The target was a GGDEF domain protein from Candidatus Symbiobacter mobilis.

Target sequence: MYGALMLLDLDHFKPLNDQYGHAVGDLLLIEVADRLRASVREVDTVARLGGDEFVVTLASLHEDAATSVGQARTIADKILDALSRPYMLTPDMRAPQCIQHHCSASIGVAVFSVAPTACV

Starting nanobody, numbered sequentially along the chain: QVQLVESGGGLVQAGGSLRLSCAASGISSIILFMAWYRQDPGKQRALVARILIGGTTKYDDSVKGRFTISRDNAKNTVHLQMNSLKPEDTAVYYCNAFIYEDLRQYWGQGTQVTVSS

The predicted pose of the binder on its target:
Amino acid sequence: MYGALMLLDLDHFKPLNDQYGHAVGDLLLIEVADRLRASVREVDTVARLGGDEFVVTLASLHEDAATSVGQARTIADKILDALSRPYMLTPDMRAPQCIQHHCSASIGVAVFSVAPTACV
Amino acid sequence: QVQLVESGGGLVQAGGSLRLSCAASGISSIILFMAWYRQDPGKQRALVARILIGGTTKYDDSVKGRFTISRDNAKNTVHLQMNSLKPEDTAVYYCNAFIYEDLRQYWGQGTQVTVSS
Repeated sequence: MYGALMLLDLDHFKPLNDQYGHAVGDLLLIEVADRLRASVREVDTVARLGGDEFVVTLASLHEDAATSVGQARTIADKILDALSRPYMLTPDMRAPQCIQHHCSASIGVAVFSVAPTACV
Repeated sequence: QVQLVESGGGLVQAGGSLRLSCAASGISSIILFMAWYRQDPGKQRALVARILIGGTTKYDDSVKGRFTISRDNAKNTVHLQMNSLKPEDTAVYYCNAFIYEDLRQYWGQGTQVTVSS
């Protein structure tokens, strides 16, 4: 049985923070996390490593390695497409204007074999 | 319990080389990636290099062509070969690992690298 690891980095995240501040940057990170979760199954995991980096783990893809690579690629493409859509970021009441932001992400993918859980 | 132990840091002249090593112990599952981060005084840790279980690597632009990350999955060890060192490479370098079973990052204690001009 195979799973997959995906490491995502947001392109141009630092310039967003530099221009609009960390509060707006945090809004982007929340929206990215939401889109990632919507792009995967409930059994899959989305977690933030820190900064502009996210990890996605895909559980139980397939027993065949080549099939699992194809499934991981399909999900990675779905994620990239979802993250490429515009972001409508609304700061707090002190700055009630909507900020439209576009970003892309770089994704590293590794498919791995899941061994049975060892007794500890 | 999971432990990461770094070695190989120290003082070196500019243009020289160092090889950092990090051994992971207490591993009961798959290490999905291992990485090296650096921390400058007063700043947050920044990624230097990462290597995924499948061998895919990523490098910070400032070290591309000079640093090489590698891992030995059988020994749960990651290495950072640091060539053509510059004074700006001076920092504390931390080993980092991400483990499948608990989906947590683990960190070493850090090893000081000092590059003198």

All structures and all effects of sequence changes described here were inferred by computation, and none was measured.

The F98I form of the binder was predicted to grip the target less tightly than the starting design, which served as the reference. Phe98, in CDR3, lay against Leu49 and Val55 on the target's strands, whereas isoleucine kept only Leu49. Both side chains are hydrophobic, so the loss probably reflected reach: the shorter, branched residue could not span the surface covered by the ring.

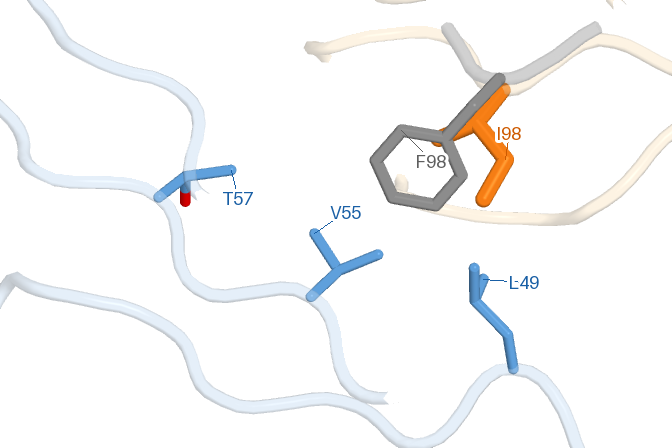
The F98I edit beside target Leu49, Val55 and Thr57, with the old side chain in gray, the new one in orange and target residues in blue. The close-ups each come from a single predicted structure, whose polar contacts are dashed; a bond that most other predictions lack is treated as absent in the text.

The combination of F33Q, T56V and L103S was likely, relative to the reference, to be severely detrimental to binding. Phe33 in CDR1 had covered target Leu7 and Leu49, Thr56 in CDR2 had grazed Val109, and Leu103 in CDR3 had rested on Thr45. The mutant could not be placed reliably on the target. Putting a polar amide against two leucines was a plausible cause, although the three edits could not be separated.

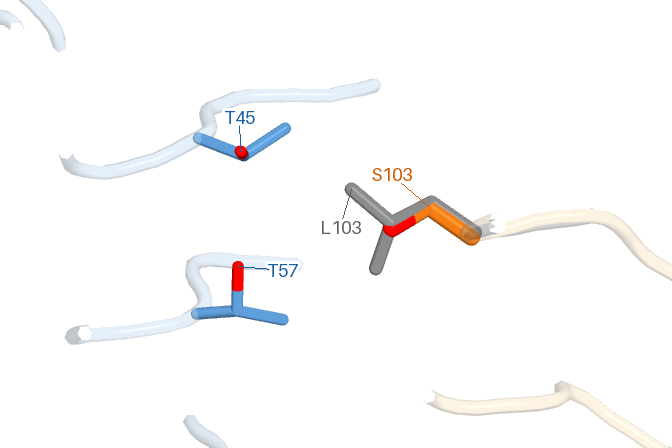
L103S near target Thr45 and Thr57, with the mutant laid onto the pose of the earlier design.

T56G was computed to be roughly neutral for binding, and the reference was retained. Glycine gave up the threonine's marginal contact with target Val109, and the binder's Leu52 also drew away from target Leu5. The side chain at position 56 therefore appeared to contribute little.

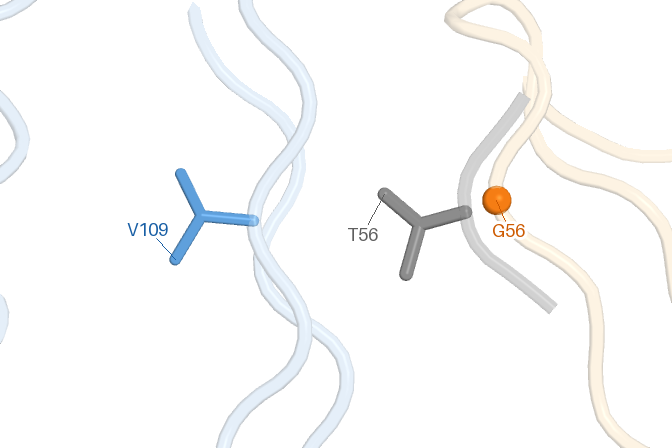
The T56G edit beside target Val109.

The form carrying S28T, F33Q and Y100F was predicted to hold the target far less tightly. Ser28 in CDR1 had no stable partner, while Tyr100 in CDR3 had lain against target Phe112 and Val114. No dependable binding mode emerged. The edits at 28 and 100 were chemically conservative, and F33Q had now appeared in two mutants with large losses, which cast suspicion on the removal of that ring without proving it responsible.

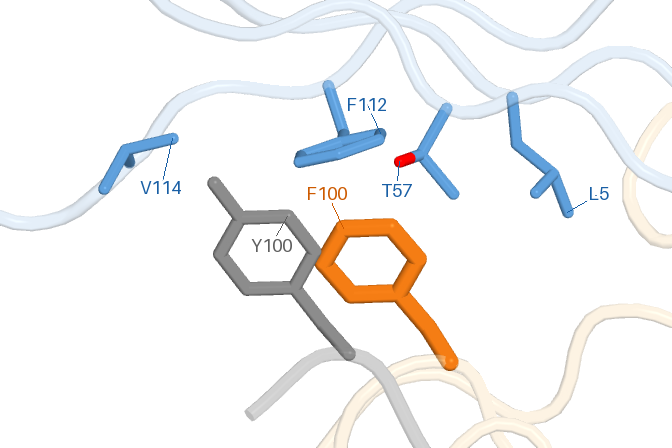
The Y100F edit with target Leu5, Thr57, Phe112 and Val114.

Y100W was expected to be about neutral relative to the reference, and was not adopted. The larger indole kept target Phe112 and reached Thr57, but no longer met Val114. Elsewhere, the binder's Lys58 settled closer against target Asp9, while Leu52 lost target Leu5. These gains and losses may simply have cancelled.

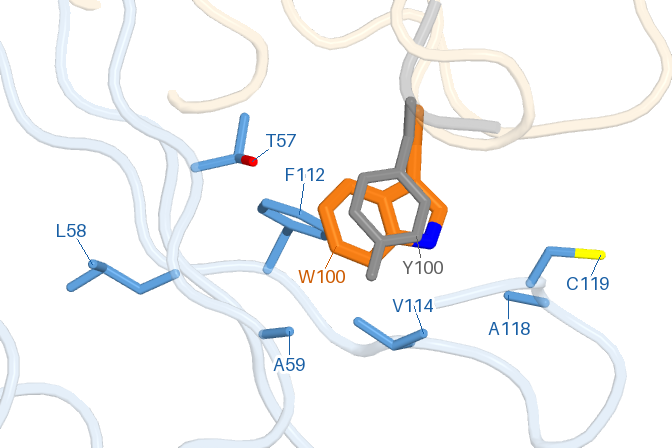
The Y100W edit among target Thr57, Leu58, Ala59, Phe112 and Val114.

K58Y was predicted to be highly unfavorable for binding. Lys58, in CDR2, had formed a salt bridge with target Asp9, and the tyrosine mutant yielded no credible complex. Because this edit stood alone, the loss could be assigned to position 58. A bulky, uncharged ring presumably could not replace a flexible, positive side chain next to the carboxylate.

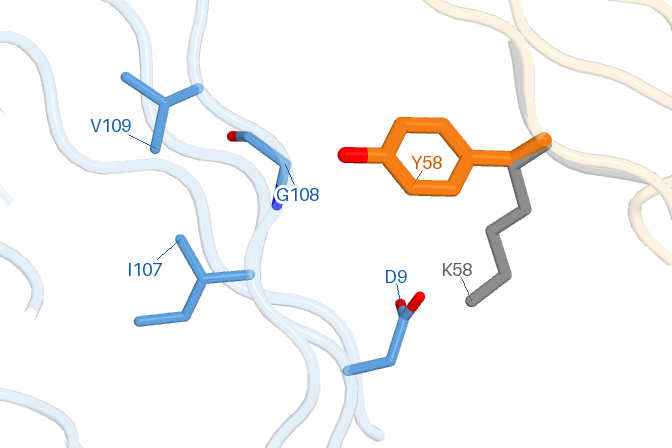
K58Y near target Asp9 and Val109, with the mutant superimposed on the earlier design's pose.

With I30Y, R50Y and L52W, the binder's modelled grip on the target was much weaker. Ile30 in CDR1 had contacted target Phe112. In CDR2, Arg50 had lain on Leu7 and paired with Glu53, and Leu52 had met Leu5, Leu7 and Ala110. The mutant's position on the target was left uncertain. Crowding by three new aromatic rings, loss of the salt bridge, or both could have accounted for this.

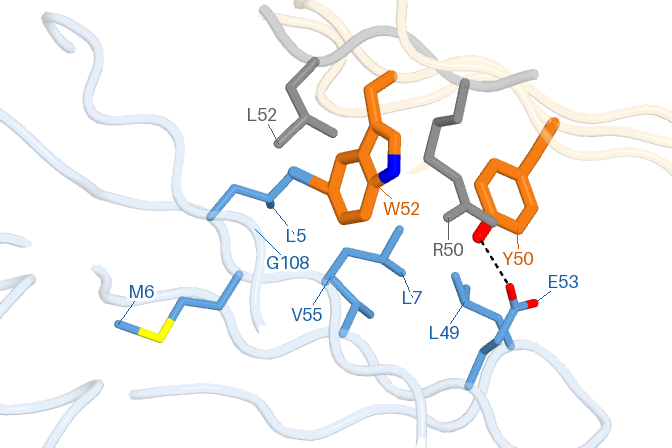
The L52W and R50Y edits facing target Leu5, Leu7, Leu49, Glu53 and Val55.

Together, L52I, G54D and Y100W were likely to be beneficial for binding, and this mutant became the reference. Ile52 kept only target Leu5 of the leucine's former partners, but Asp54, also in CDR2, pressed against Ala110, which the glycine had scarcely reached. Trp100 lay on target Thr57, Ala59 and Phe112, giving up the tyrosine's contact with Val114, and the binder's Lys58 gained a salt bridge with target Glu53. Since Y100W alone had been neutral, the gain seemed to require at least one of the CDR2 edits, perhaps acting jointly with the tryptophan.

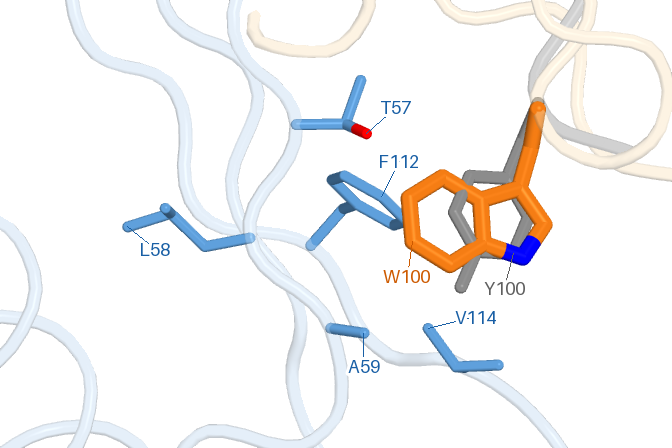
The Y100W edit with target Thr57, Leu58, Ala59, Phe112 and Val114.

The set L32I, R50T and L103F was computed to be strongly unfavorable. In the new reference, Leu32 in CDR1 contacted target Leu5 and Phe112, Arg50 paired with Glu53, and Leu103 touched Thr45 and Thr57. None of these contacts could be followed in the mutant, which lacked a trustworthy pose. This was the second large loss involving Arg50, consistent with a need for its charge, though the altered shapes at 32 and 103 might also have mattered.

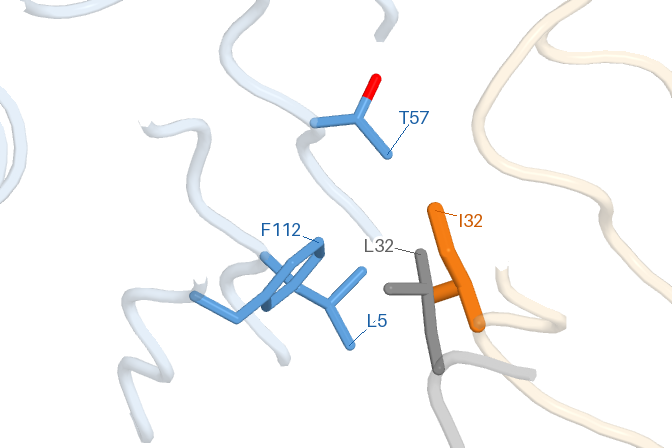
The L32I edit beside target Leu5, Thr57 and Phe112.

The I30E form was predicted to grip the target about as tightly as the reference, which stayed in place. Glutamate gave up the isoleucine's contact with target Phe112 and only brushed Ser113, Val114 and Ala115. Such tolerance of a charge suggested that position 30 lay at the rim of the interface, where a carboxylate could remain in water.

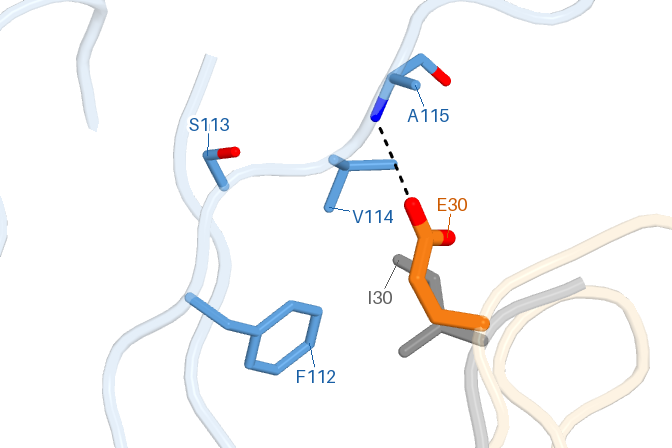
The I30E edit near target Phe112, Ser113, Val114 and Ala115.

I30V, L32K and L103I were together likely to be very detrimental relative to the reference. The original residues had contacted target Phe112 (Ile30), Leu5 and Phe112 (Leu32), and Thr45 and Thr57 (Leu103), and their replacement left no well-defined complex. As position 30 had accepted a more drastic change, suspicion fell on the other two edits, particularly the lysine, which brought a charge to a hydrophobic surface.

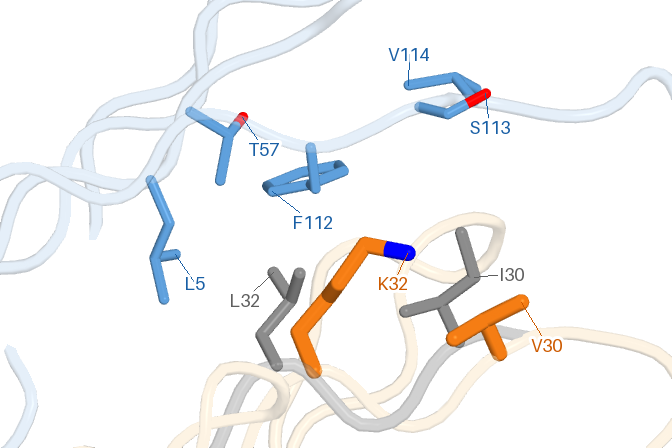
The L32K and I30V edits with target Leu5, Thr57, Phe112 and Val114.

F33V was predicted to be very unfavorable for binding. Valine lost both of the phenylalanine's partners, target Leu7 and Leu49, and made only glancing contact with Leu5. The binder's Arg50 gained contact with target Leu7 and a salt bridge with Asp9, but these did not compensate. This single edit indicated that hydrophobicity alone was insufficient at position 33, and that the side chain probably had to be large enough to reach both leucines.

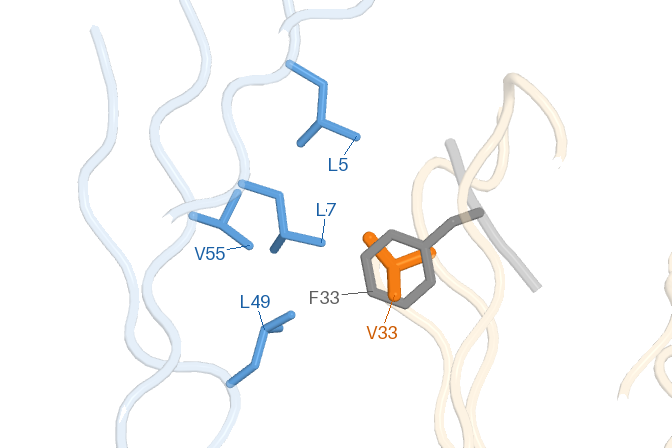
The F33V edit facing target Leu5, Leu7, Leu49 and Val55.

The form with L32K, D54E and W100R was expected to hold the target far more loosely. Leu32 had contacted target Leu5 and Phe112, Asp54 had met Ala110, and Trp100 had covered Thr57, Ala59 and Phe112. No convincing arrangement was found for the mutant. Two positive charges directed at the largely nonpolar surface around target Phe112 would be costly to strip of water, although the lengthened acid at 54 could not be excluded as a cause.

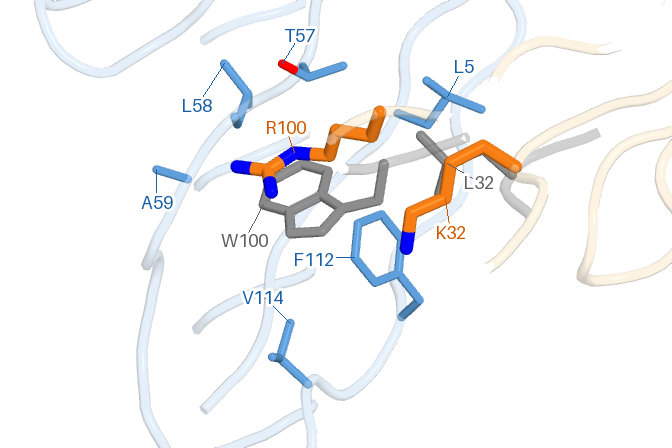
The W100R and L32K edits among target Leu5, Thr57, Ala59, Phe112 and Val114.

F33M was likely to be detrimental relative to the reference, though less so than F33V. Methionine still reached target Leu7 and Leu49, while the binder's Leu103 lost target Thr57. The contacts alone explained this result poorly. A flexible chain may have filled the space between the leucines less well than a flat, rigid ring.

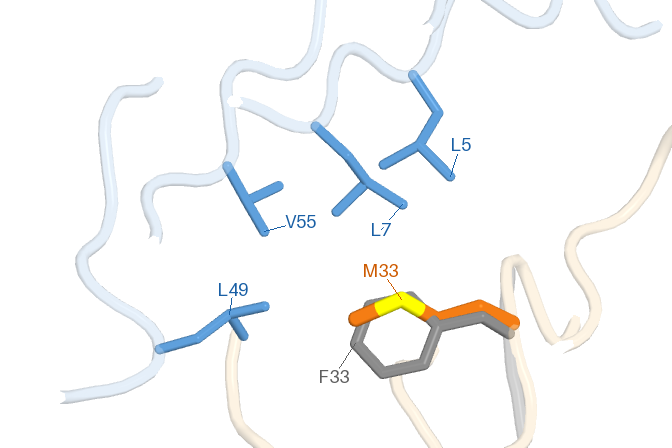
The F33M edit facing target Leu5, Leu7, Leu49 and Val55.

L103A was computed to be favorable for binding and was carried into the reference. Alanine kept target Thr45 and relinquished Thr57, while the binder's Phe33 gained contact with target Val55. Trimming this CDR3 side chain may have let the central residues seat more closely. Serine, also small, had been tried here only alongside F33Q and T56V, so its own effect remained unknown.

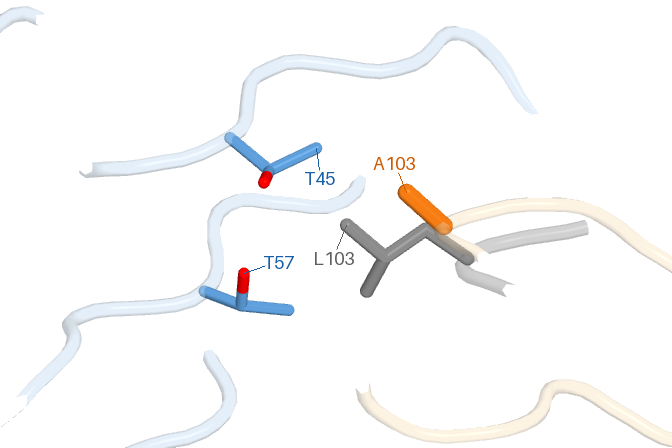
The L103A edit beside target Thr45 and Thr57.

The mutant combining S28T, L32G and T57I was predicted to grip the target more tightly, and it replaced the reference. Binder positions 28 and 57 made no persistent contact before or after editing. Gly32 lost target Phe112 and only skimmed Leu5, while the binder's Phe98 extended onto target Leu5 and Thr57. Ile52 shifted from target Leu5 to Leu7, and Phe33 lost target Val55. Removing the leucine may have made room for the CDR3 ring, but L32G was not tested alone, and indirect effects of the other edits remained possible.

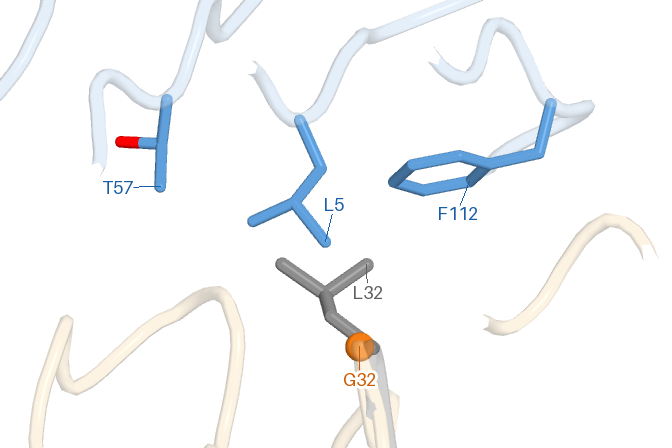
The L32G edit beside target Leu5, Thr57 and Phe112.

This mutant was the best design overall, carrying S28T, L32G, L52I, G54D, T57I, Y100W and L103A. Its predicted binding was far better than that of the starting nanobody, and its interface was modelled with confidence.

Final sequence: QVQLVESGGGLVQAGGSLRLSCAASGITSIIGFMAWYRQDPGKQRALVARIIIDGTIKYDDSVKGRFTISRDNAKNTVHLQMNSLKPEDTAVYYCNAFIWEDARQYWGQGTQVTVSS

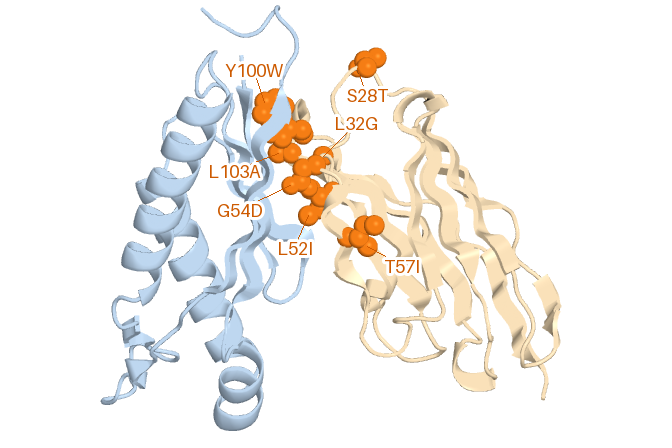
The final complex, with the target in pale blue, the binder in pale orange and the side chains that differ from the start as orange spheres.

Taken together, the predictions favored aromatic coverage of the target's hydrophobic strands. In the final model, the binder's Phe33 lay on target Leu7 and Leu49, and Phe98 on Leu5, Leu49, Val55 and Thr57. Trp100 spread over target Gly3, Leu5, Thr57, Ala59, Phe112 and Val114 and hydrogen-bonded to the backbone of Ala4, although tyrosine had served equally well in the starting background. Around this core, Ile52 met target Leu7, Ile30 and Ile53 met Phe112, Asp54 met Ala110, and Gln105 hydrogen-bonded to the backbone of Leu49. Positive side chains at binder positions 50 and 58 were favored opposite target Glu53 and Asp9, with the more direct evidence for Lys58.

The predictions also favored alanine over leucine at binder position 103 and, less certainly, glycine at 32, while positions 30 and 56 tolerated the single edits tried. They argued against replacing the rings at 33 and 98 with aliphatic side chains and against trading the lysine at 58 for an uncharged ring. On the weaker evidence of combined edits, they also disfavored removing Arg50, placing a polar residue at 33, or directing positive charge from 32 or 100 into the target's hydrophobic surface.